# Mutating a nanobody against ribosomal protein L31e

The target was the 50S ribosomal protein L31e from an unclassified Candidatus Bathyarchaeota archaeon: MSLVMVRIPKKIAKQWVLRHEKDGLDEYNISIFLKLQYELKNYELTPERLLLFTMHFQKRGGQPMRAKLWVRERKINDVVELILIRAHAEPL

The starting binder was a nanobody: QVQLVESGGGLVQVGGSLRLSCVVSGSISTMLLIGWYRQAPGKRREMVADILSDGDANYAGSVKGRFTISRDNAKKTSYLQMNNVKPEDTGVYYCRLLDDDDYWGQGTQVTVSS

Predicted starting complex, target first:
Amino acid sequence: MSLVMVRIPKKIAKQWVLRHEKDGLDEYNISIFLKLQYELKNYELTPERLLLFTMHFQKRGGQPMRAKLWVRERKINDVVELILIRAHAEPL
Amino acid sequence: QVQLVESGGGLVQVGGSLRLSCVVSGSISTMLLIGWYRQAPGKRREMVADILSDGDANYAGSVKGRFTISRDNAKKTSYLQMNNVKPEDTGVYYCRLLDDDDYWGQGTQVTVSS
Repeated sequence: MSLVMVRIPKKIAKQWVLRHEKDGLDEYNISIFLKLQYELKNYELTPERLLLFTMHFQKRGGQPMRAKLWVRERKINDVVELILIRAHAEPL
Repeated sequence: QVQLVESGGGLVQVGGSLRLSCVVSGSISTMLLIGWYRQAPGKRREMVADILSDGDANYAGSVKGRFTISRDNAKKTSYLQMNNVKPEDTGVYYCRLLDDDDYWGQGTQVTVSS
């Protein structure tokens, strides 16, 4: 059983939280999402050896969106650190 | 102001070696992740390697075993050792710093010739 911690760098948080906070995407919700999806193994491994998570959300006005979250996984002893290194949102 | 300056690029023979350096200057917080990316003409910029503040490194599959990333936190410098280079390694190599903000260097050209 591993402790899972999420780290969201400041610039990515600013780009995402400030842009999409009104859409329900804040650091807390992203962190909970990543922890849960990691435990469930709901991610893809990219050729760059990053974990790719996909999150669905709606913009204000009802536009359905897909967020792609690239995560650097680091395992040290009993701890897994998930570092969000890139995020991209697109229409469905 | 934060600046990233790459150096060490140039012409290298197939099978040869080249060492790239990236010096970070300015006011920065933790230097969480330093990475190297490359872009060949007509292609998308791709990750080559990155290294976390504690030395934990990650590599693209195409360079694993041939390239080694390292960092010297005291000198605010990252190195990319490129060994056994191949023609497909040709491109502009960019240094990236992910800290409080996301910073990129200007790039250094690497050309692998036969």

The site spanned several target strands, an adjoining helix and nearby loops, and was rich in basic residues. Initially, the binder's CDR2 faced target Arg72 and Arg74, its CDR1 lay against Arg7 and Pro9, and its CDR3 reached Pro9, Lys11 and Ile85. Numbering runs sequentially along each chain and follows no antibody scheme.

Every structure, and every gain or loss in binding, was a computational estimate rather than a measurement. Each step mutated the best design so far, called the reference, and was compared with it.

## Step 1: Asp102→Val

Asp102→Val was flagged as a possible affinity loss. This CDR3 aspartate had rested against target Lys11, and with valine the binder could not be placed reliably. The reference stayed.

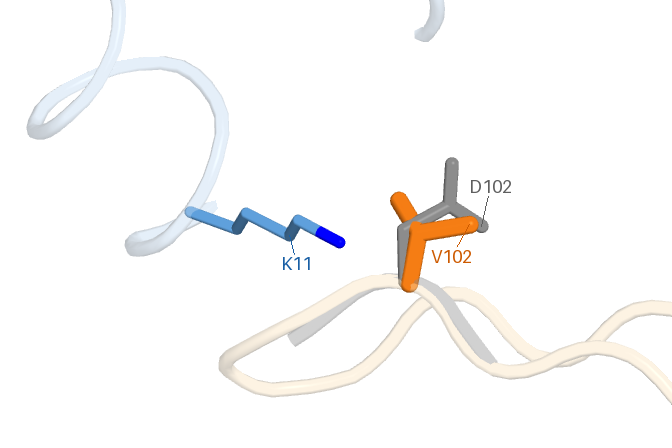
Asp102→Val near target Lys11, overlaid on the reference pose, with the old side chain gray, the new one orange and target residues blue. Throughout, dashed lines are the polar contacts of just the one model drawn; the text goes by what most predictions agree on, which may be fewer bonds.

## Step 2: Leu32→Glu/Asn58→Trp

With Leu32→Glu/Asn58→Trp, the predicted complex was looser. Leu32 in CDR1 had packed against target Arg7 and Pro9, and Asn58 in CDR2 against Arg72. No dependable pose emerged, and the effects of the new charge and the bulky ring could not be separated.

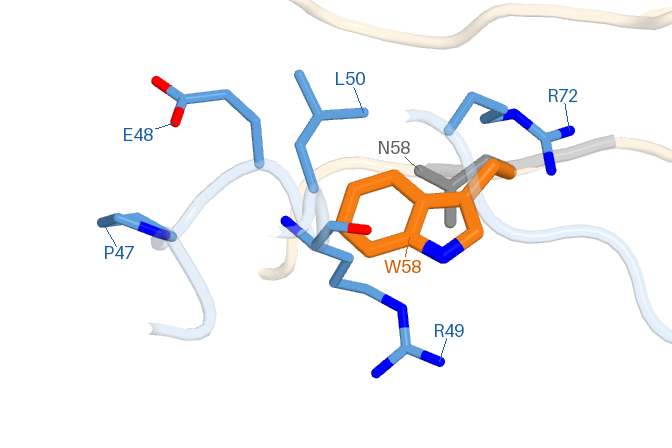
Asn58→Trp overlaid on the reference pose, near target Glu48, Arg49, Leu50 and Arg72.

## Step 3: Asp101→Trp/Asp102→Glu

The Asp101→Trp/Asp102→Glu variant was expected to bind less tightly. In CDR3, Asp101 had only grazed target Lys11, while Asp102 leaned on it. Keeping an acid at 102 did not preserve a clear binding mode, though the tryptophan could have been responsible.

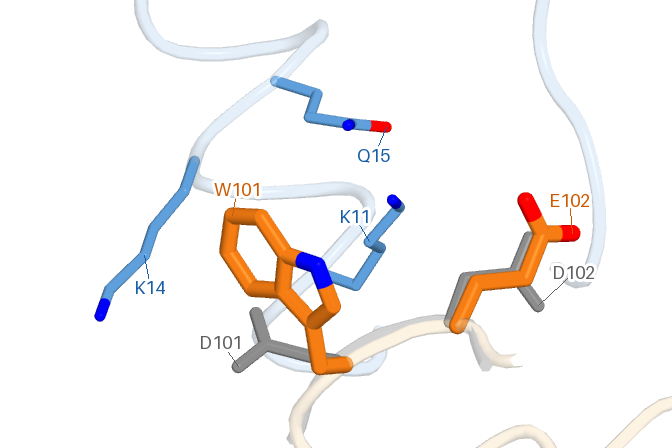
Asp101→Trp/Asp102→Glu with target Lys11, Lys14 and Gln15.

## Step 4: Leu32→Pro

Once the binder acquired Leu32→Pro, the modelled complex was less stable, and its arrangement became uncertain. Proline is shorter than leucine and constrains the backbone, so it may have reshaped CDR1 or weakened the packing against target Arg7 and Pro9.

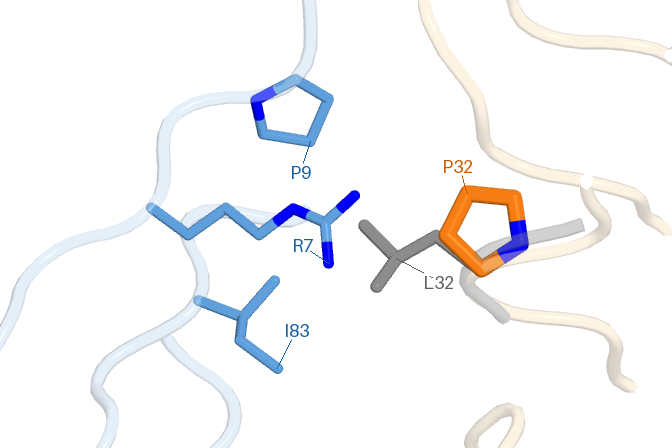
Leu32→Pro overlaid on the reference pose, near target Arg7, Pro9 and Ile83.

## Step 5: Asp56→Glu

Given Asp56→Glu, the binder was predicted to bind worse. Asp56 in CDR2 had formed a salt bridge and a backbone hydrogen bond with target Arg72 while touching Arg74. Glutamate kept the charge but yielded no reliable pose, suggesting that side-chain length mattered.

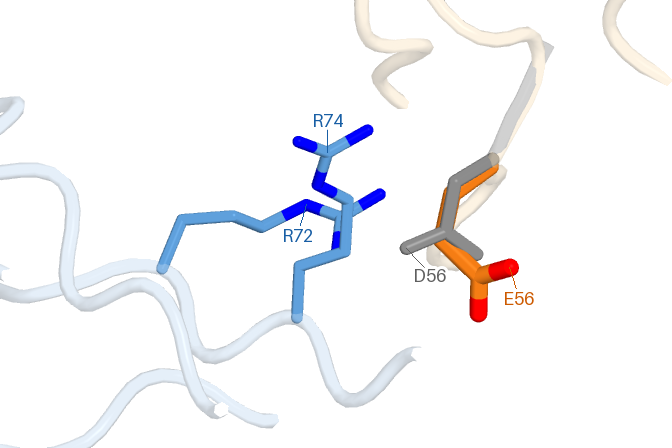
Asp56→Glu overlaid on the reference pose, beside target Arg72 and Arg74.

## Step 6: Asp54→Trp/Leu98→Gly

Our model estimated that Asp54→Trp/Leu98→Gly diminished binding. The pair removed a CDR2 acid that paired with target Arg74 and a CDR3 side chain that covered Pro9. Either loss might explain why the binder found no convincing position.

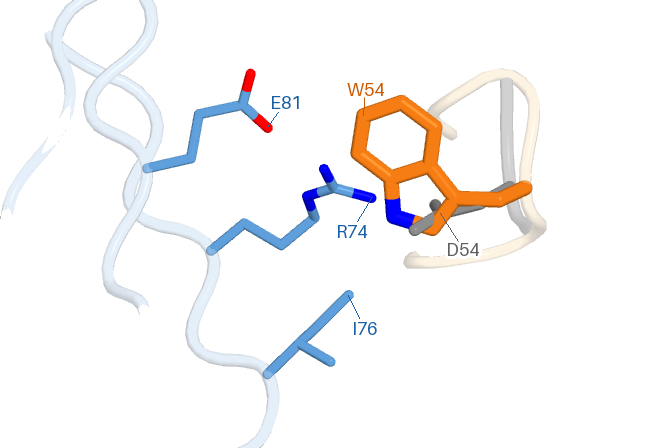
Asp54→Trp overlaid on the reference pose, near target Arg74, Ile76 and Glu81.

## Step 7: Asp56→Val

Asp56→Val drew a flag for a possible drop in affinity. Valine cannot form a salt bridge with target Arg72, and the pose was again unresolved. Together with the glutamate result, this suggested that the position needed both aspartate's charge and its short reach.

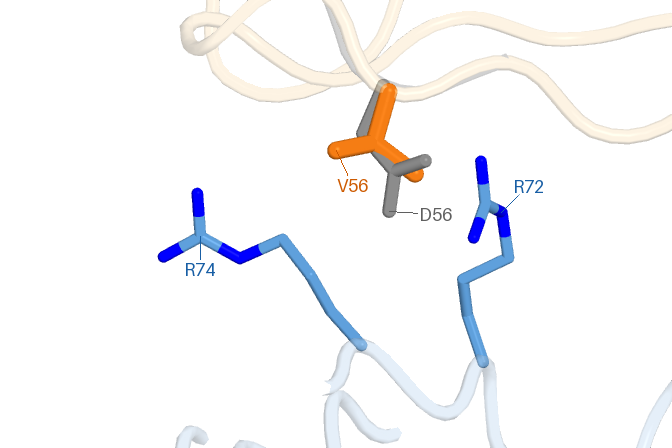
Asp56→Val overlaid on the reference pose, beside target Arg72 and Arg74.

## Step 8: Leu32→Tyr/Asn58→Ala

The complex bearing Leu32→Tyr/Asn58→Ala was computed to be looser. A large ring replaced the leucine against target Arg7 and Pro9, while the side chain against Arg72 was trimmed. With no trustworthy pose, neither mutation could be singled out.

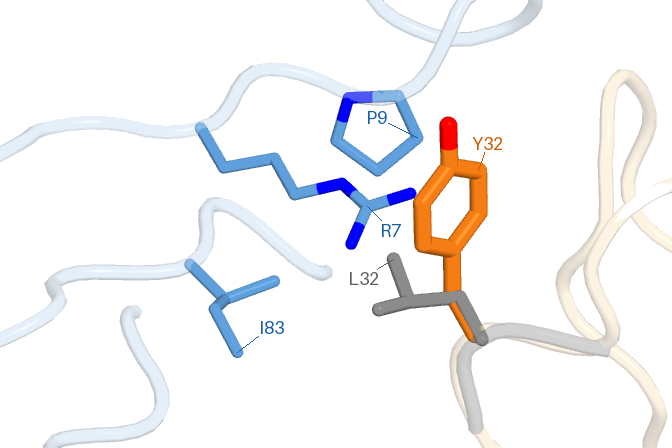
Leu32→Tyr overlaid on the reference pose, near target Arg7, Pro9 and Ile83.

## Step 9: Asp102→Ile

The Asp102→Ile variant was predicted to hold the target less tightly. Like valine, isoleucine put a branched hydrocarbon where the acid had met target Lys11, and it too left the binder's placement unclear. The starting design remained the reference.

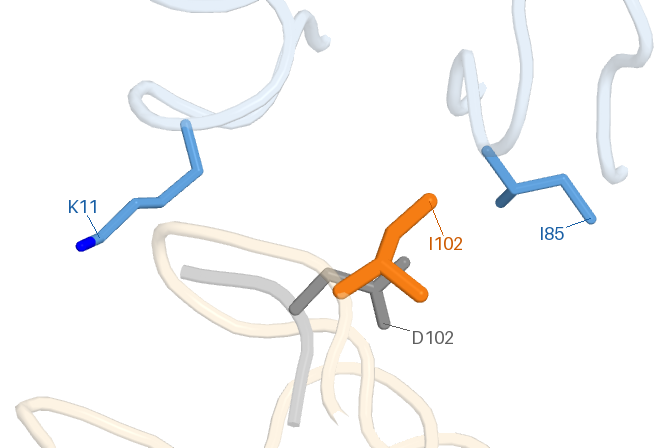
Asp102→Ile with target Lys11 and Ile85.

## Step 10: Ser53→Asp

With Ser53→Asp in place, the complex was expected to be more stable. The CDR2 serine had made no consistent target contact, whereas aspartate formed a salt bridge with target Arg7. The gain plausibly came from giving another arginine an acidic partner. This variant became the reference.

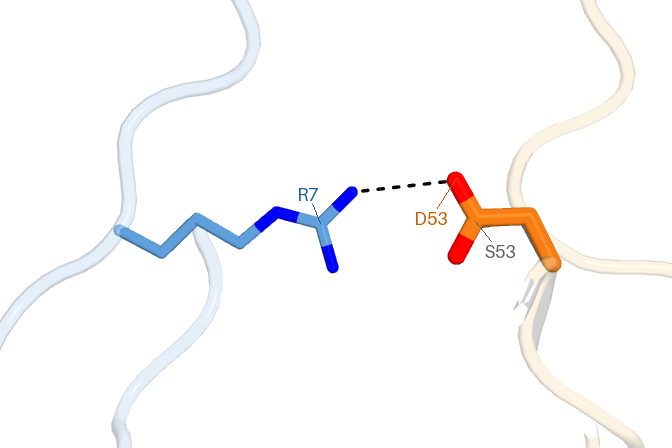
Ser53→Asp beside target Arg7, with the earlier binder overlaid on the new pose.

## Step 11: Leu98→Phe/Asp100→Tyr

Given Leu98→Phe/Asp100→Tyr, the binder was predicted to bind better. In the updated reference, CDR3 Leu98 lay against target Ile85, and phenylalanine reached Leu50 as well. Asp100 had formed a salt bridge with target Lys11. Tyrosine instead packed along the helix at Lys11, Ile12 and Trp16 and hydrogen-bonded to Arg19.

Broader packing by the rings apparently outweighed the lost ion pair, although neither mutation was tested alone. Both were carried forward.

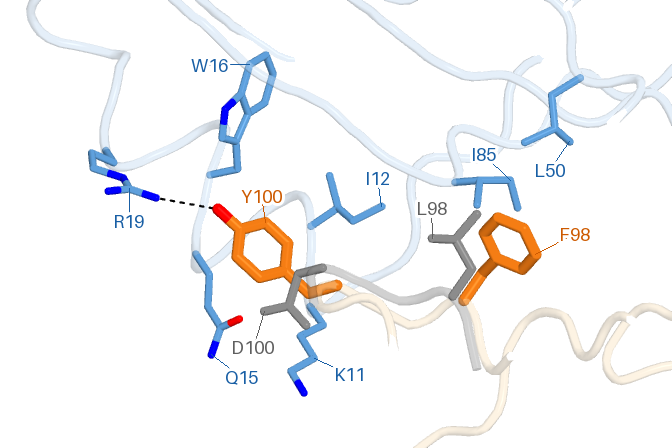
Leu98→Phe/Asp100→Tyr with target Lys11, Ile12, Trp16, Arg19, Leu50 and Ile85.

## Step 12: Leu33→Phe/Ala57→Met

Our model estimated that Leu33→Phe/Ala57→Met greatly diminished binding. Leu33 in CDR1 had touched target Arg72 and Ile85, but phenylalanine kept only Ile85. In CDR2, methionine merely brushed Arg72, as alanine had.

Elsewhere, binder Met47 lost target Glu48, while binder Thr30, Leu32 and Asp56 gained contacts with target Lys11, Ile12 and Arg74, respectively. This mixed picture did not explain so large a decline. The reference was unchanged.

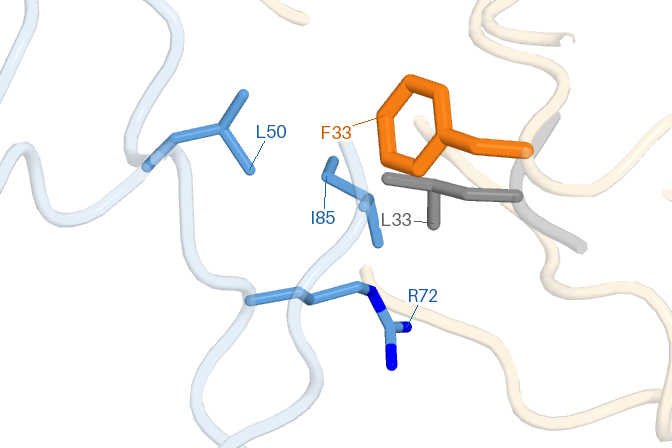
Leu33→Phe with target Leu50, Arg72 and Ile85.

## Step 13: Asp53→Phe/Asp99→Val

Asp53→Phe/Asp99→Val was flagged for a large predicted affinity loss. Asp53 in CDR2 had paired with target Arg7, and Asp99 in CDR3 with Lys11. Hydrophobic replacements could sustain neither salt bridge, a likely reason that no credible pose remained, though each mutation's share was unknown.

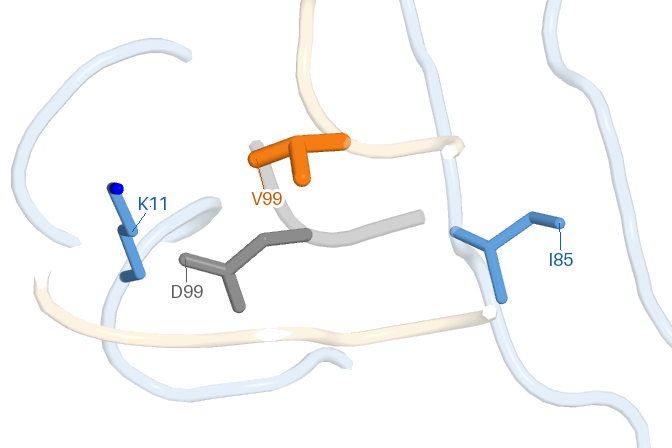
Asp99→Val with target Lys11 and Ile85.

## Step 14: Asn58→Arg

The complex bearing Asn58→Arg was predicted to be tighter. Asparagine had touched only target Arg72. The longer arginine kept that contact, packed against target Arg49 and hydrogen-bonded to its backbone. These additions seemingly outweighed any repulsion from the nearby positive charge of Arg72, and the variant became the reference.

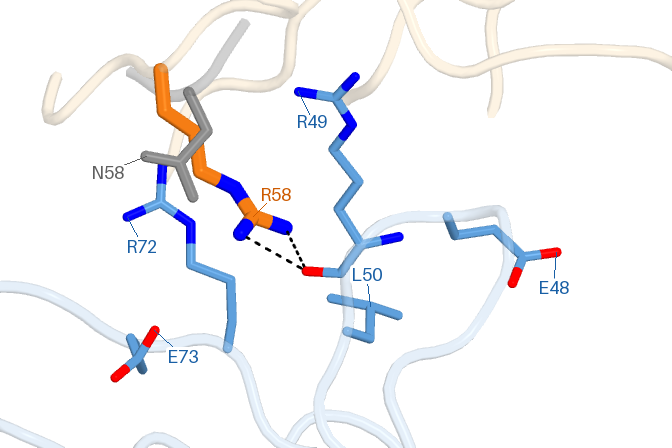
Asn58→Arg with target Glu48, Arg49, Leu50 and Arg72.

## Step 15: Asp99→Ser/Tyr100→Asn

The Asp99→Ser/Tyr100→Asn variant was expected to bind far less tightly. Asp99 had paired with target Lys11, while Tyr100 covered Lys11, Ile12, Gln15 and Trp16 and hydrogen-bonded to Arg19.

The binder adopted a different pose, with Ser99 making a backbone hydrogen bond to target Arg86 and Asn100 just skimming Ile85 and Arg86. Together, the small neutral replacements apparently cost CDR3 its hold on the helix, and they were dropped.

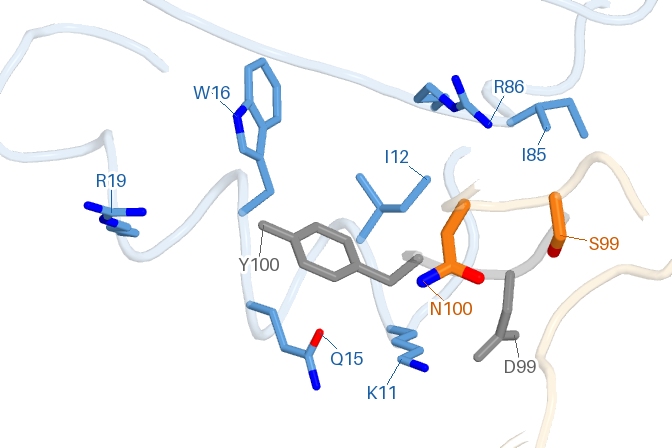
Asp99→Ser/Tyr100→Asn with target Lys11, Trp16, Arg19, Ile85 and Arg86.

## Step 16: Asp102→Val

When the current reference acquired Asp102→Val, the computed complex was much less stable and lacked a reliable pose. By now Asp102 had no lasting target contact, so direct interactions did not explain the result. It may have supported the shape of CDR3 or the binder's overall charge balance.

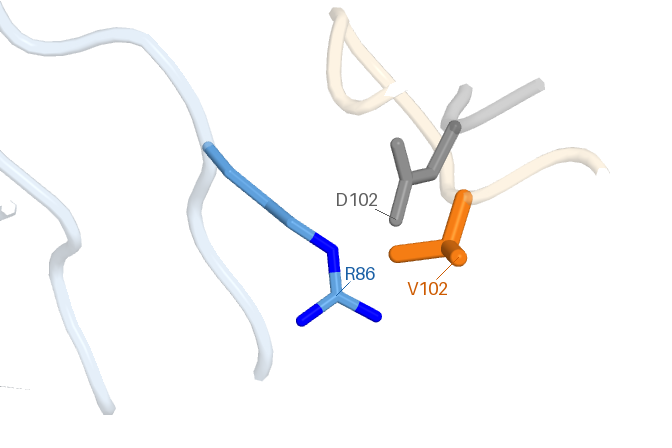
Asp102→Val with target Arg86.

## Step 17: Arg96→Gly

Given Arg96→Gly, the binder was predicted to bind far worse, with no settled placement. Arg96, at the base of CDR3, had formed a salt bridge with target Glu48 despite lying near the like-charged Arg86. Glycine removed that bridge and may also have loosened the loop. The reference stayed.

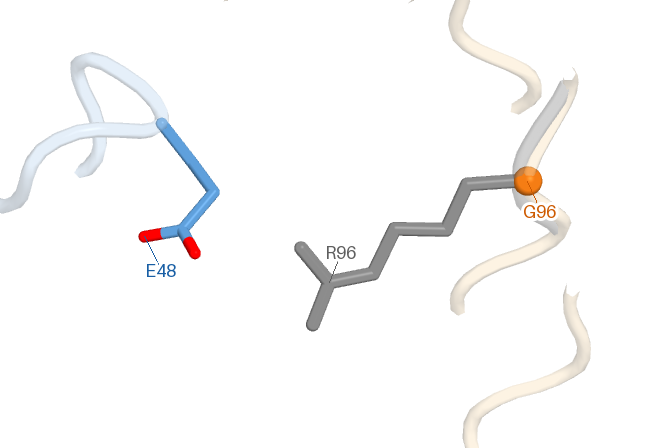
Arg96→Gly overlaid on the reference pose, near target Glu48.

## The resulting design

The best design came from step 14 and carried Ser53→Asp/Asn58→Arg/Leu98→Phe/Asp100→Tyr. Its interface was modelled with confidence, and its predicted binding was far better than the starting nanobody's.

Its sequence was: QVQLVESGGGLVQVGGSLRLSCVVSGSISTMLLIGWYRQAPGKRREMVADILDDGDARYAGSVKGRFTISRDNAKKTSYLQMNNVKPEDTGVYYCRLFDYDDYWGQGTQVTVSS

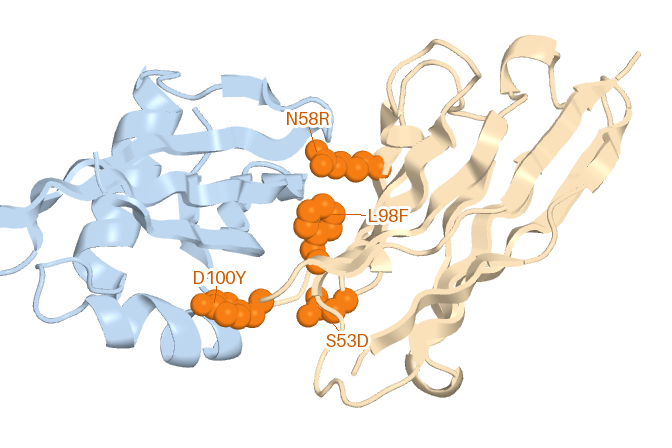
The whole final complex, with the target pale blue, the binder pale orange and side chains that differ from the start as orange spheres.

## What this target wants from a binder

The predictions favored acids matched to the target's basic residues. Binder Asp53 paired with Arg7, Asp54 with Arg74, Asp50 and Asp56 with Arg72, and Asp99 with Lys11. Positive charge suited positions with a specific partner: binder Arg96 met target Glu48, and binder Arg58 reached the backbone of target Arg49.

They also favored a pair of aromatic rings in CDR3, with Phe98 on target Leu50 and Ile85, and Tyr100 along the helix, its hydroxyl able to reach Arg19. Binder Leu32 added packing against target Pro9 and Ile85, and binder Leu52 against Arg72, Arg74 and Ile83. Framework Tyr37 and Met47 rested on target Glu48.

The predictions argued against lengthening or neutralizing binder Asp56, removing the Arg96 side chain, putting proline at 32, or making Asp102 hydrophobic, even when it seemed to touch nothing. More tentatively, because these mutations came in pairs, they disfavored added bulk at 32, 33 and 57, loss of the acids at 53, 54 and 99, and small side chains in place of the CDR3 rings.